# Substitutions in a minibinder against a peptidase C39-like domain

The site on this peptidase C39-like domain-containing protein from Pantanalinema sp. GBBB05 poses a mixed chemical problem. Its loops and strands present tyrosines and histidines among glycines, small polar residues and charges of both signs. A binder has to cover the rings while finding partners for the polar groups it takes out of water.

Target sequence: MTEILLKDFPLLPQLDNEKHPYGSCNMTCVAMCLRFLGKSRSPAYAAKYPQLEDELQQRTEDNGWDRHDPQAMKRVAELYGVKDELLIVFGKDAIATAITKTIAHLKAGLPAITHTYLTQSGHIVCLSGVRLDSAGNPVQWHITDPYGEFYPDGYEKNYGGDPNLGKYWLSHSTFTRLILADGQYWVHLIK

Starting minibinder, 65 residues: MSEMEKNVRAYMKKYHPELTEEKLKMFIEFLKENGLKEFDPDSEDGMDQIEKVDHLFPEFLHALR

Modelled complex:
Amino acid sequence: MTEILLKDFPLLPQLDNEKHPYGSCNMTCVAMCLRFLGKSRSPAYAAKYPQLEDELQQRTEDNGWDRHDPQAMKRVAELYGVKDELLIVFGKDAIATAITKTIAHLKAGLPAITHTYLTQSGHIVCLSGVRLDSAGNPVQWHITDPYGEFYPDGYEKNYGGDPNLGKYWLSHSTFTRLILADGQYWVHLIK
Amino acid sequence: MSEMEKNVRAYMKKYHPELTEEKLKMFIEFLKENGLKEFDPDSEDGMDQIEKVDHLFPEFLHALR
């Protein structure tokens, strides 16, 4: 089994955000990727917002972008000098291709962000690693989750007291069930 | 019952139809303890309220163990 794990990938809790603590999983994931890639805060926004997550929410609002639109995540991330390759694909073959691209992206040491049904209406997390079998097929995915740690029977919230409460492995069967749920795969490949 | 409780009940019954009345009552009390004052999916803040309920529900289930 081959393990790919992004070294020192940051975990930022969403529940201490000033803006939308229950609805800021997306911008918190963008923030984690920007921190991982060493991107600088905007000086004007950093002067007002102690947390990058809240800076991202405000920049989205100031540009008139809908914070629920995956294009808003891409647009605000790219203001910081990264590329956000947004893939929203349907059907078995397109999903398999996008999964292959995701694995290659992680092998290159680069993070991804994906939509999940870890909650009923959807929840966004970072993909920060993958374990592959001897044939190169994914068997487990490393999640960095801004809400906390997922269990089959619920969640344990991260209020910011534990820098590792929200880093966990999901089996590929769980990934298939909860990330690929609608016959859809929605992923941002950040570089 | 309050409008918040009525709307939460309608939402939860739609997406969690197997949820018992006992657990639904307990979940509504859990939501109040976590500061949910309004729940109106059609309001300007409706999406934030939905996101809060959807995140708190798995936490509620975990706390029941």

All structures and binding outcomes here come from computation, not measurement. Each mutant is built on and compared with the parent sequence, meaning the best design so far. Substitutions are always in the binder.

## 1. H55F

With H55F, predicted binding comes out stronger than for the parent sequence. On binder helix 3, H55 lies against target Y22, T119 and Y147 and hydrogen bonds to target H123. Phenylalanine trades that bond for packing against H123, keeps the other neighbours and reaches target Y155. This aromatic pocket seems to reward a nonpolar ring more than the hydrogen bond. H55F is carried forward.

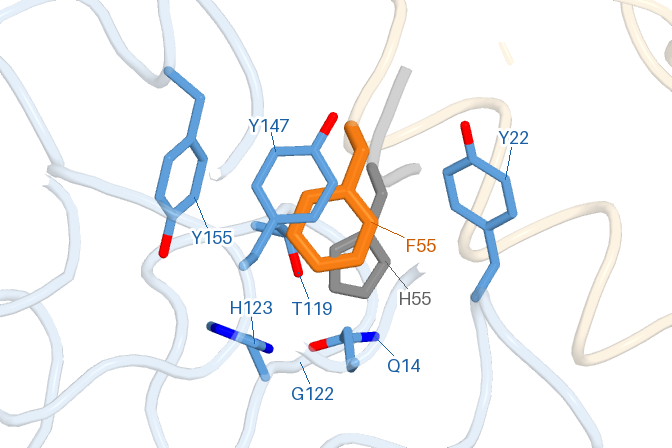
H55F, with the old side chain gray, the new one orange, and target residues including Y22, H123, Y147 and Y155 blue. Only one of the repeated predictions is pictured each time, with dashes for its possible hydrogen bonds; the text follows the consensus of the predictions, so the two can differ.

## 2. Y15S/E51W/K52V

Modelled binding by Y15S/E51W/K52V trails far behind that of the parent sequence. On helix 1, serine barely reaches target Q120, where tyrosine rested. W51 adds target G23 and H68 to its Y22 contact, and V52 still meets Y22. Binder Y11 and H16 gain hydrogen bonds to Q120, while binder E44 loses its salt bridge to target R67. No single substitution can be blamed, and the mutant is dropped.

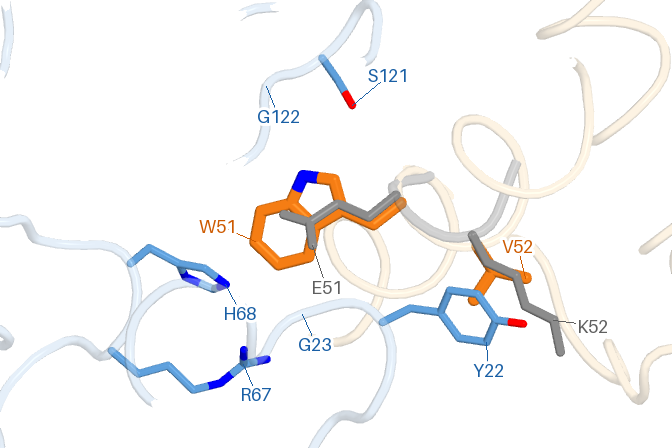
E51W and K52V beside target Y22, G23, R67 and H68.

## 3. M47E/F55M/H62R

Introducing M47E/F55M/H62R lowers predicted affinity. E47 largely loses methionine's contact with target H68, and M55 gives up target H123 and Y155, though its backbone bonds to Y147. R62 leaves target E156 for Y151, G154, Y155 and a salt bridge with D153. Those gains may be outweighed by thinner packing at 47 and 55. The parent sequence stands.

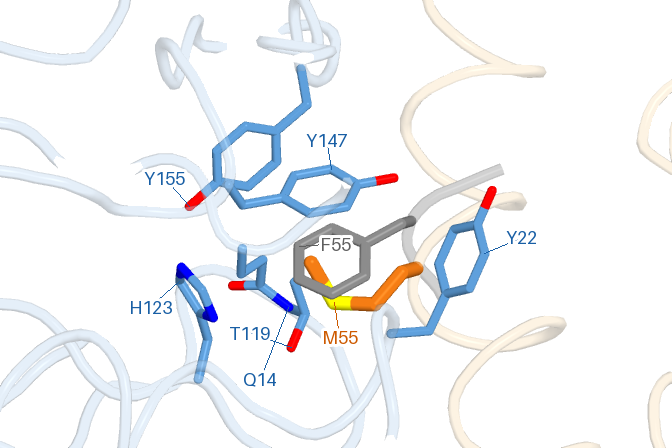
F55M among target Y22, T119, H123, Y147 and Y155.

## 4. M4L/K6R/P58L

Per the model, M4L/K6R/P58L probably boosts affinity. Helix 1 positions 4 and 6 have no lasting target contact before or after. On helix 3, L58 keeps proline's contacts with target G154 and Y155, adds T119, and makes a backbone hydrogen bond with Y155. Binder E59 also regains a salt bridge to target K157. Leucine's longer nonpolar reach is a plausible cause, though it is not tested alone. All three substitutions are carried forward.

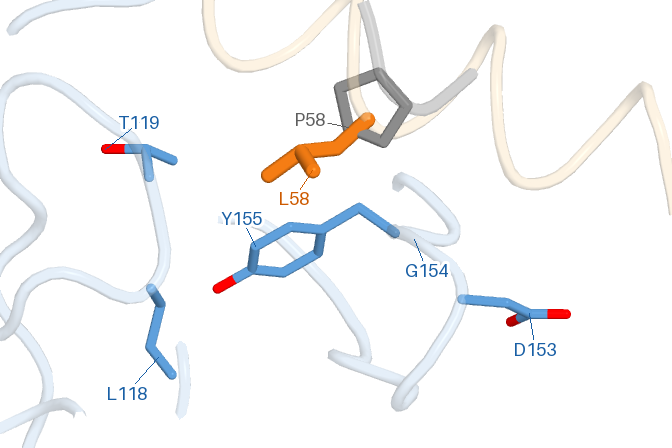
P58L near target T119, G154 and Y155.

## 5. K52L/D54T/E59Y

The computed effect of K52L/D54T/E59Y on binding is strongly unfavorable. No reliable bound structure emerges, so the new contacts are unknown. In the parent sequence, K52 lies on target Y22, D54 hydrogen bonds to target S121, and E59 pairs with target Y147 and K157. Removing both carboxylates may undo this polar anchoring. None of the changes is kept.

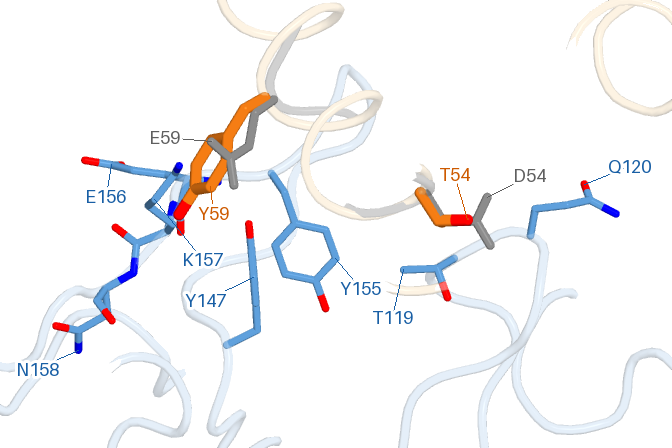
E59Y and D54T, overlaid on the parent pose, near target T119, Q120, Y147 and K157.

## 6. F55N

With F55N, predicted binding comes out far weaker, and the binder cannot be placed with confidence. Phenylalanine fills the space among target Y22, T119, H123, Y147 and Y155. Asparagine is probably too small and polar for it, in keeping with the preference for phenylalanine over histidine. F55 stays.

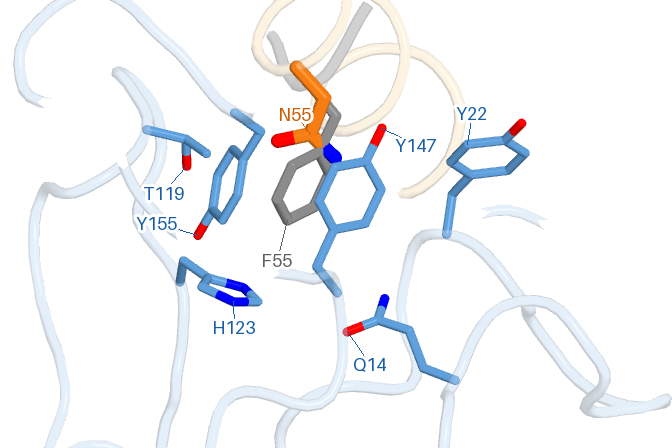
F55N among target Y22, H123, Y147 and Y155.

## 7. E51Q/K52A/F55M

Modelled binding by E51Q/K52A/F55M falls far short of the parent sequence. Q51 only grazes the target, as glutamate does, and A52 still touches target Y22. M55 loses target Y155, while binder N34 gains a hydrogen bond to target K157. These modest shifts do not fully explain so large a drop. The mutant is set aside.

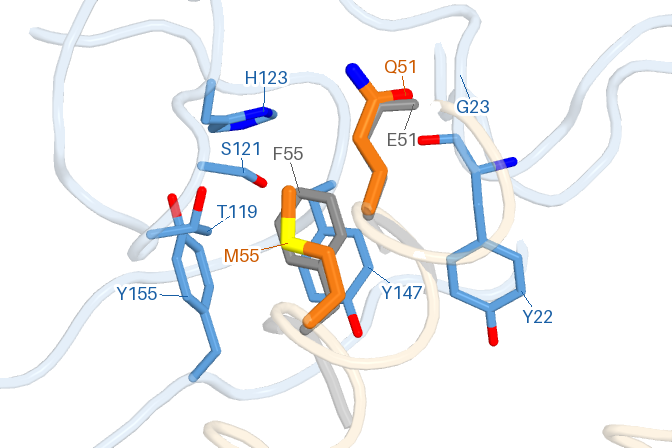
F55M and E51Q with target Y22, G23, H123 and Y155.

## 8. E51N/F55V/R65L

Introducing E51N/F55V/R65L sharply lowers expected affinity and leaves the pose uncertain. In the parent sequence, E51 hardly engages the target, F55 occupies the aromatic pocket, and the terminal R65 rests on target D153. Valine may be too short for the pocket, and leucine offers the aspartate no complementary charge. The parent sequence is unchanged.

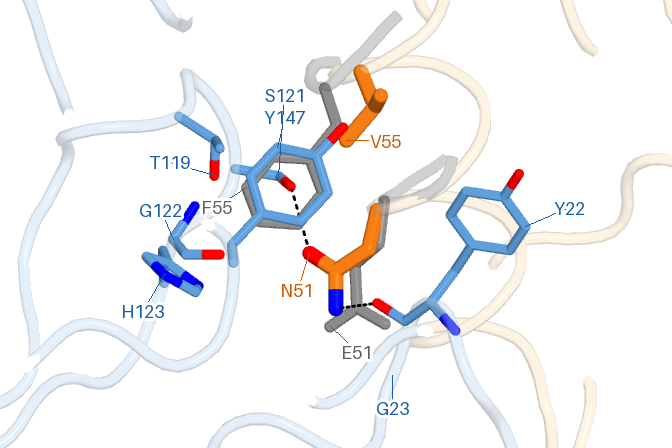
F55V and E51N near target Y22, S121, H123 and Y147.

## 9. Y15H/L56K/L58I

Per the model, Y15H/L56K/L58I probably lowers affinity. H15 keeps the contact with target Q120, and position 56 only brushes target Y22 either way. I58 retains leucine's packing partners but loses the backbone bond to target Y155, and binder E59 loses its salt bridge to target K157. Isoleucine's branching close to the backbone may shift this part of the helix. The mutant is not kept.

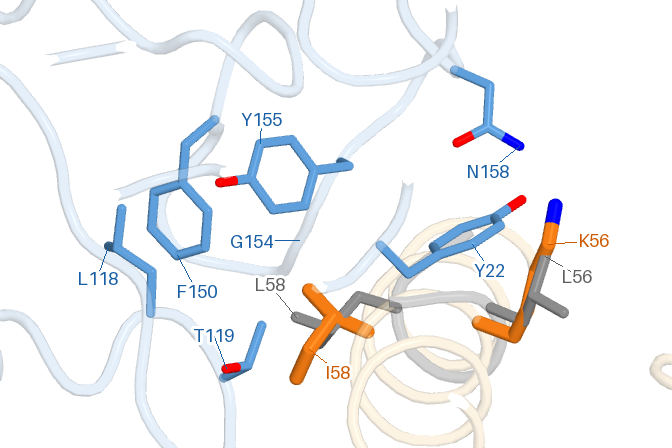
L58I and L56K beside target Y22, T119, G154 and Y155.

## 10. F55S/L56D/E59A

The predicted effect of F55S/L56D/E59A is strongly unfavorable, with no dependable pose. Serine removes the ring from the aromatic pocket, alanine removes the carboxylate that meets target Y147 and K157, and aspartate adds charge where leucine skims target Y22. The first two losses seem the likelier causes. The parent sequence stands.

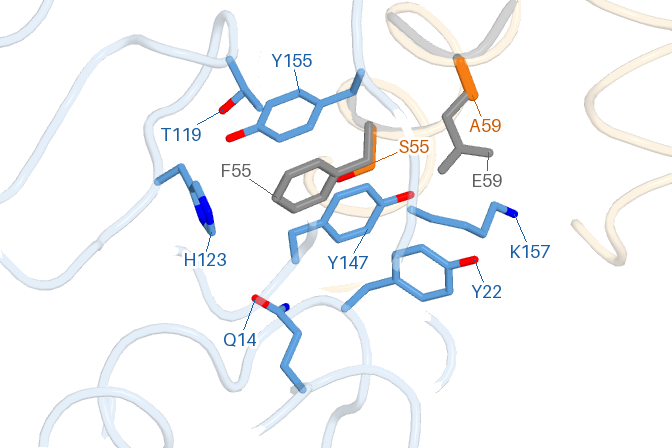
F55S and E59A, overlaid on the parent pose, with target Y22, Y147, Y155 and K157.

## 11. Y15F/F55M/L58F

With Y15F/F55M/L58F, computed binding comes out much weaker. F15 still lies on target Q120. Both M55 and F58 lose packing against target Y155, although the backbone bond from 58 survives, and binder H62 loses a hydrogen bond to target D153. Poorer coverage of Y155 may contribute. The mutant is dropped.

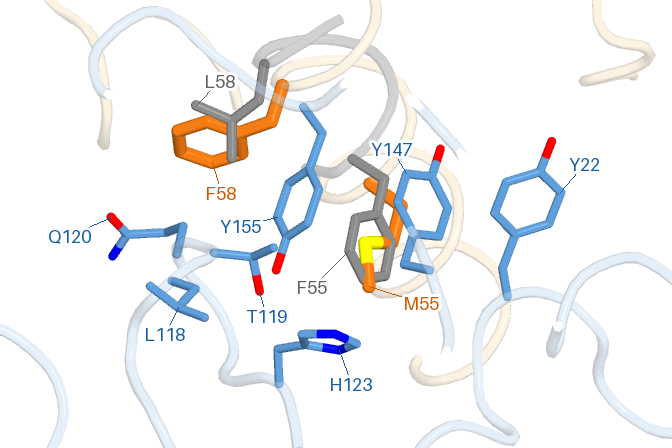
F55M and L58F among target Y22, T119, Y147 and Y155.

## 12. Y15F/L58Q/E59I

Predicted binding by Y15F/L58Q/E59I lags far behind the parent sequence. F15 again stays on target Q120, but polar Q58 loses target T119 and G154. I59 touches target Y147 and K157 without glutamate's hydrogen bond or salt bridge. Reversing the polarity of these neighbouring positions appears to mismatch both with the surface. Nothing is carried forward.

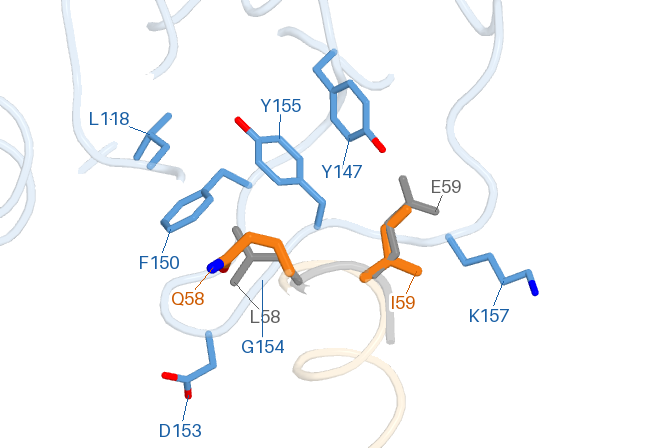
L58Q and E59I near target Y147, G154, Y155 and K157.

## 13. Y15T/D48S/H62T

Introducing Y15T/D48S/H62T greatly lowers modelled affinity, and no trustworthy complex results. In the parent sequence, Y15 meets target Q120, D48 bonds to target H20 and R67, and H62 lies across target Y151, G154 and Y155. Smaller side chains may loosen several separate holds at once. The mutant is set aside.

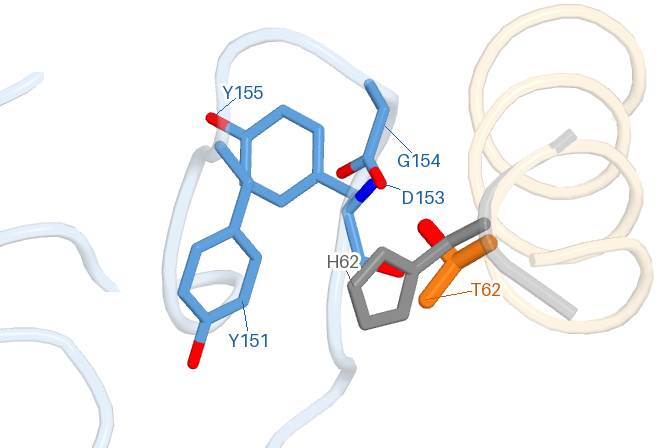
H62T, overlaid on the parent pose, beside target Y151, D153, G154 and Y155.

## 14. M47Y/D54N/E59W

Per the model, M47Y/D54N/E59W probably lowers affinity by a wide margin. The pose is unresolved, leaving only the old contacts as a guide. Tyrosine replaces the methionine on target H68, N54 neutralizes the partner of target S121, and bulky W59 cannot form a salt bridge with target K157. As in mutant 5, both acids are lost together, so their roles cannot be separated. The parent sequence stays.

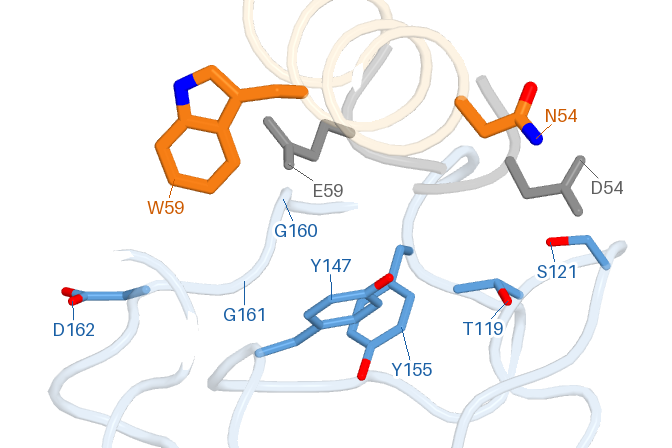
E59W and D54N with target T119, S121, Y147 and Y155.

## 15. E51L/F55M/L61A

The computed effect of E51L/F55M/L61A is strongly unfavorable, and the binder's position is uncertain. E51 and L61 make only glancing contact in the parent sequence, near target Y22 and D153 respectively. That points toward the loss of the F55 ring, although F55M is not isolated here. The mutant is not kept.

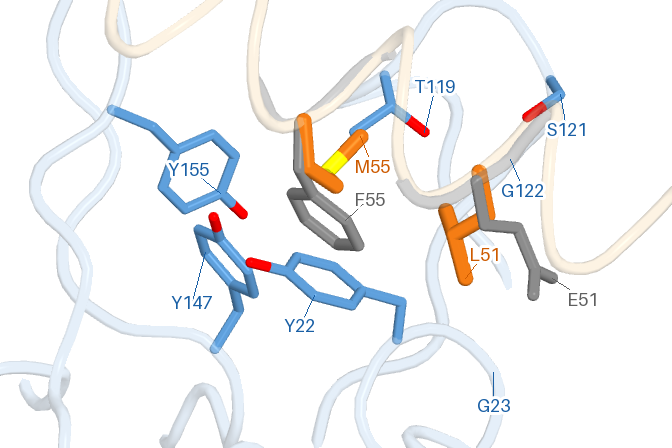
F55M and E51L, overlaid on the parent pose, near target Y22, G23, Y147 and Y155.

## 16. K52I

With K52I, predicted binding comes out far weaker. Lysine and isoleucine both lie against target Y22, so the contacts do not explain the result. Lysine's charge or long, flexible chain may matter, which would also fit the poor showing of mutants carrying valine, leucine or alanine here. K52 stays.

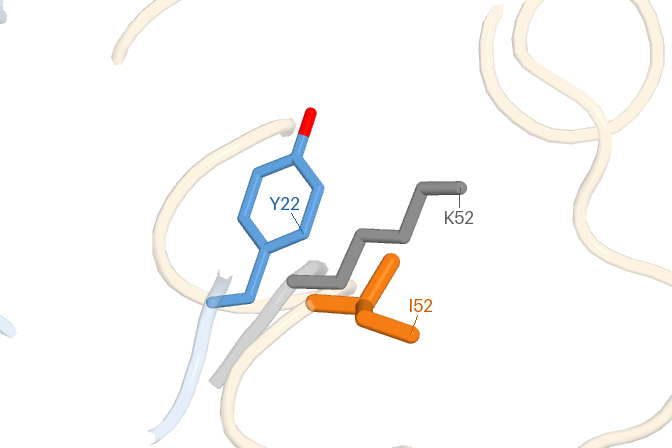
K52I beside target Y22.

## 17. I50H/E59Q/R65A

Modelled binding by I50H/E59Q/R65A falls far below that of the parent sequence, with no credible pose. The original I50 only skims target S121. Q59 keeps glutamate's shape but lacks the charge that pairs with target K157, and A65 removes the arginine next to target D153. Lost charge complementarity is a possible cause. The mutant is dropped.

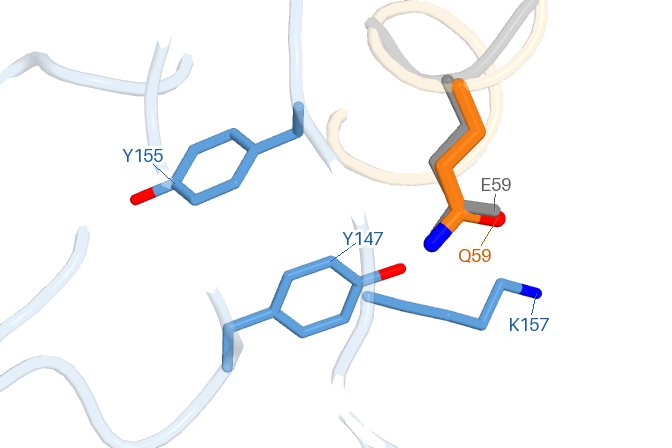
E59Q, overlaid on the parent pose, with target Y147, Y155 and K157.

## 18. Y11R/M47I/E51Y

Introducing Y11R/M47I/E51Y raises predicted affinity. R11 on helix 1 remains at the fringe, near target Q120 and S121, and I47 has less contact with target H68 than methionine does. Y51 settles against target Y22, G23 and S121, which glutamate barely reaches. A broad ring covering these loops is the likeliest gain, though the substitutions are not separated. All three are kept.

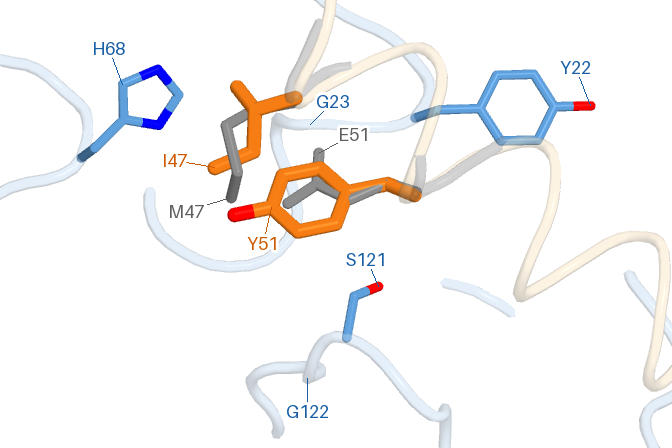
E51Y and M47I near target Y22, G23, H68 and S121.

## The resulting design

Mutant 18 is the best design overall, carrying M4L/K6R/Y11R/M47I/E51Y/H55F/P58L. Its predicted binding is far better than that of the starting design, and its interface is modelled with confidence.

Final sequence: MSELERNVRARMKKYHPELTEEKLKMFIEFLKENGLKEFDPDSEDGIDQIYKVDFLFLEFLHALR

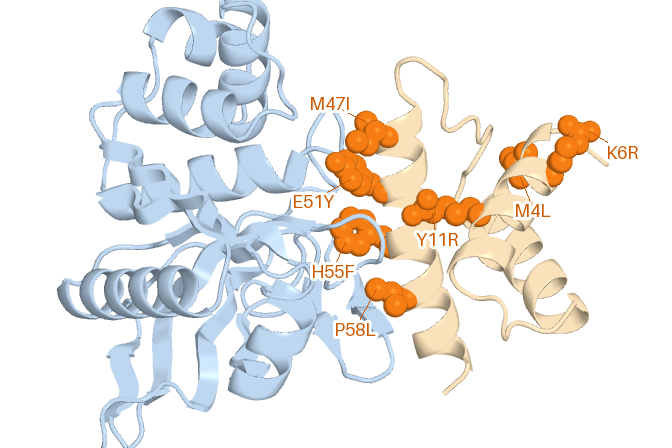
The final complex, with the target pale blue, the binder pale orange, and side chains that differ from the start as orange spheres.

## What this target wants from a binder

The predictions favor a helix with a nonpolar centre flanked by polar anchors. The clearest preferences, each supported by single substitutions, are phenylalanine at binder position 55, in the pocket formed by target Y22, T119, H123, Y147 and Y155, and lysine at 52, against target Y22. Leucine at 58 and tyrosine at 51 extend the packing, though both arrive alongside other changes.

Around that centre, the favored designs keep acids at 48 for target H20 and R67, at 54 for target S121, and at 59 for target Y147 and K157. At the edges, binder Y15 covers target Q120, binder N34 bonds to K157, and binder H62 and R65 lie around target D153. Backbone hydrogen bonds join position 58 to target Y155 and position 62 to D153.

The predictions argue against small or polar residues at 55 and isoleucine at 52. On the weaker evidence of combined substitutions, they also disfavor methionine at 55, replacing leucine at 58 with isoleucine, phenylalanine or glutamine, and removing the acids at 48, 54 or 59.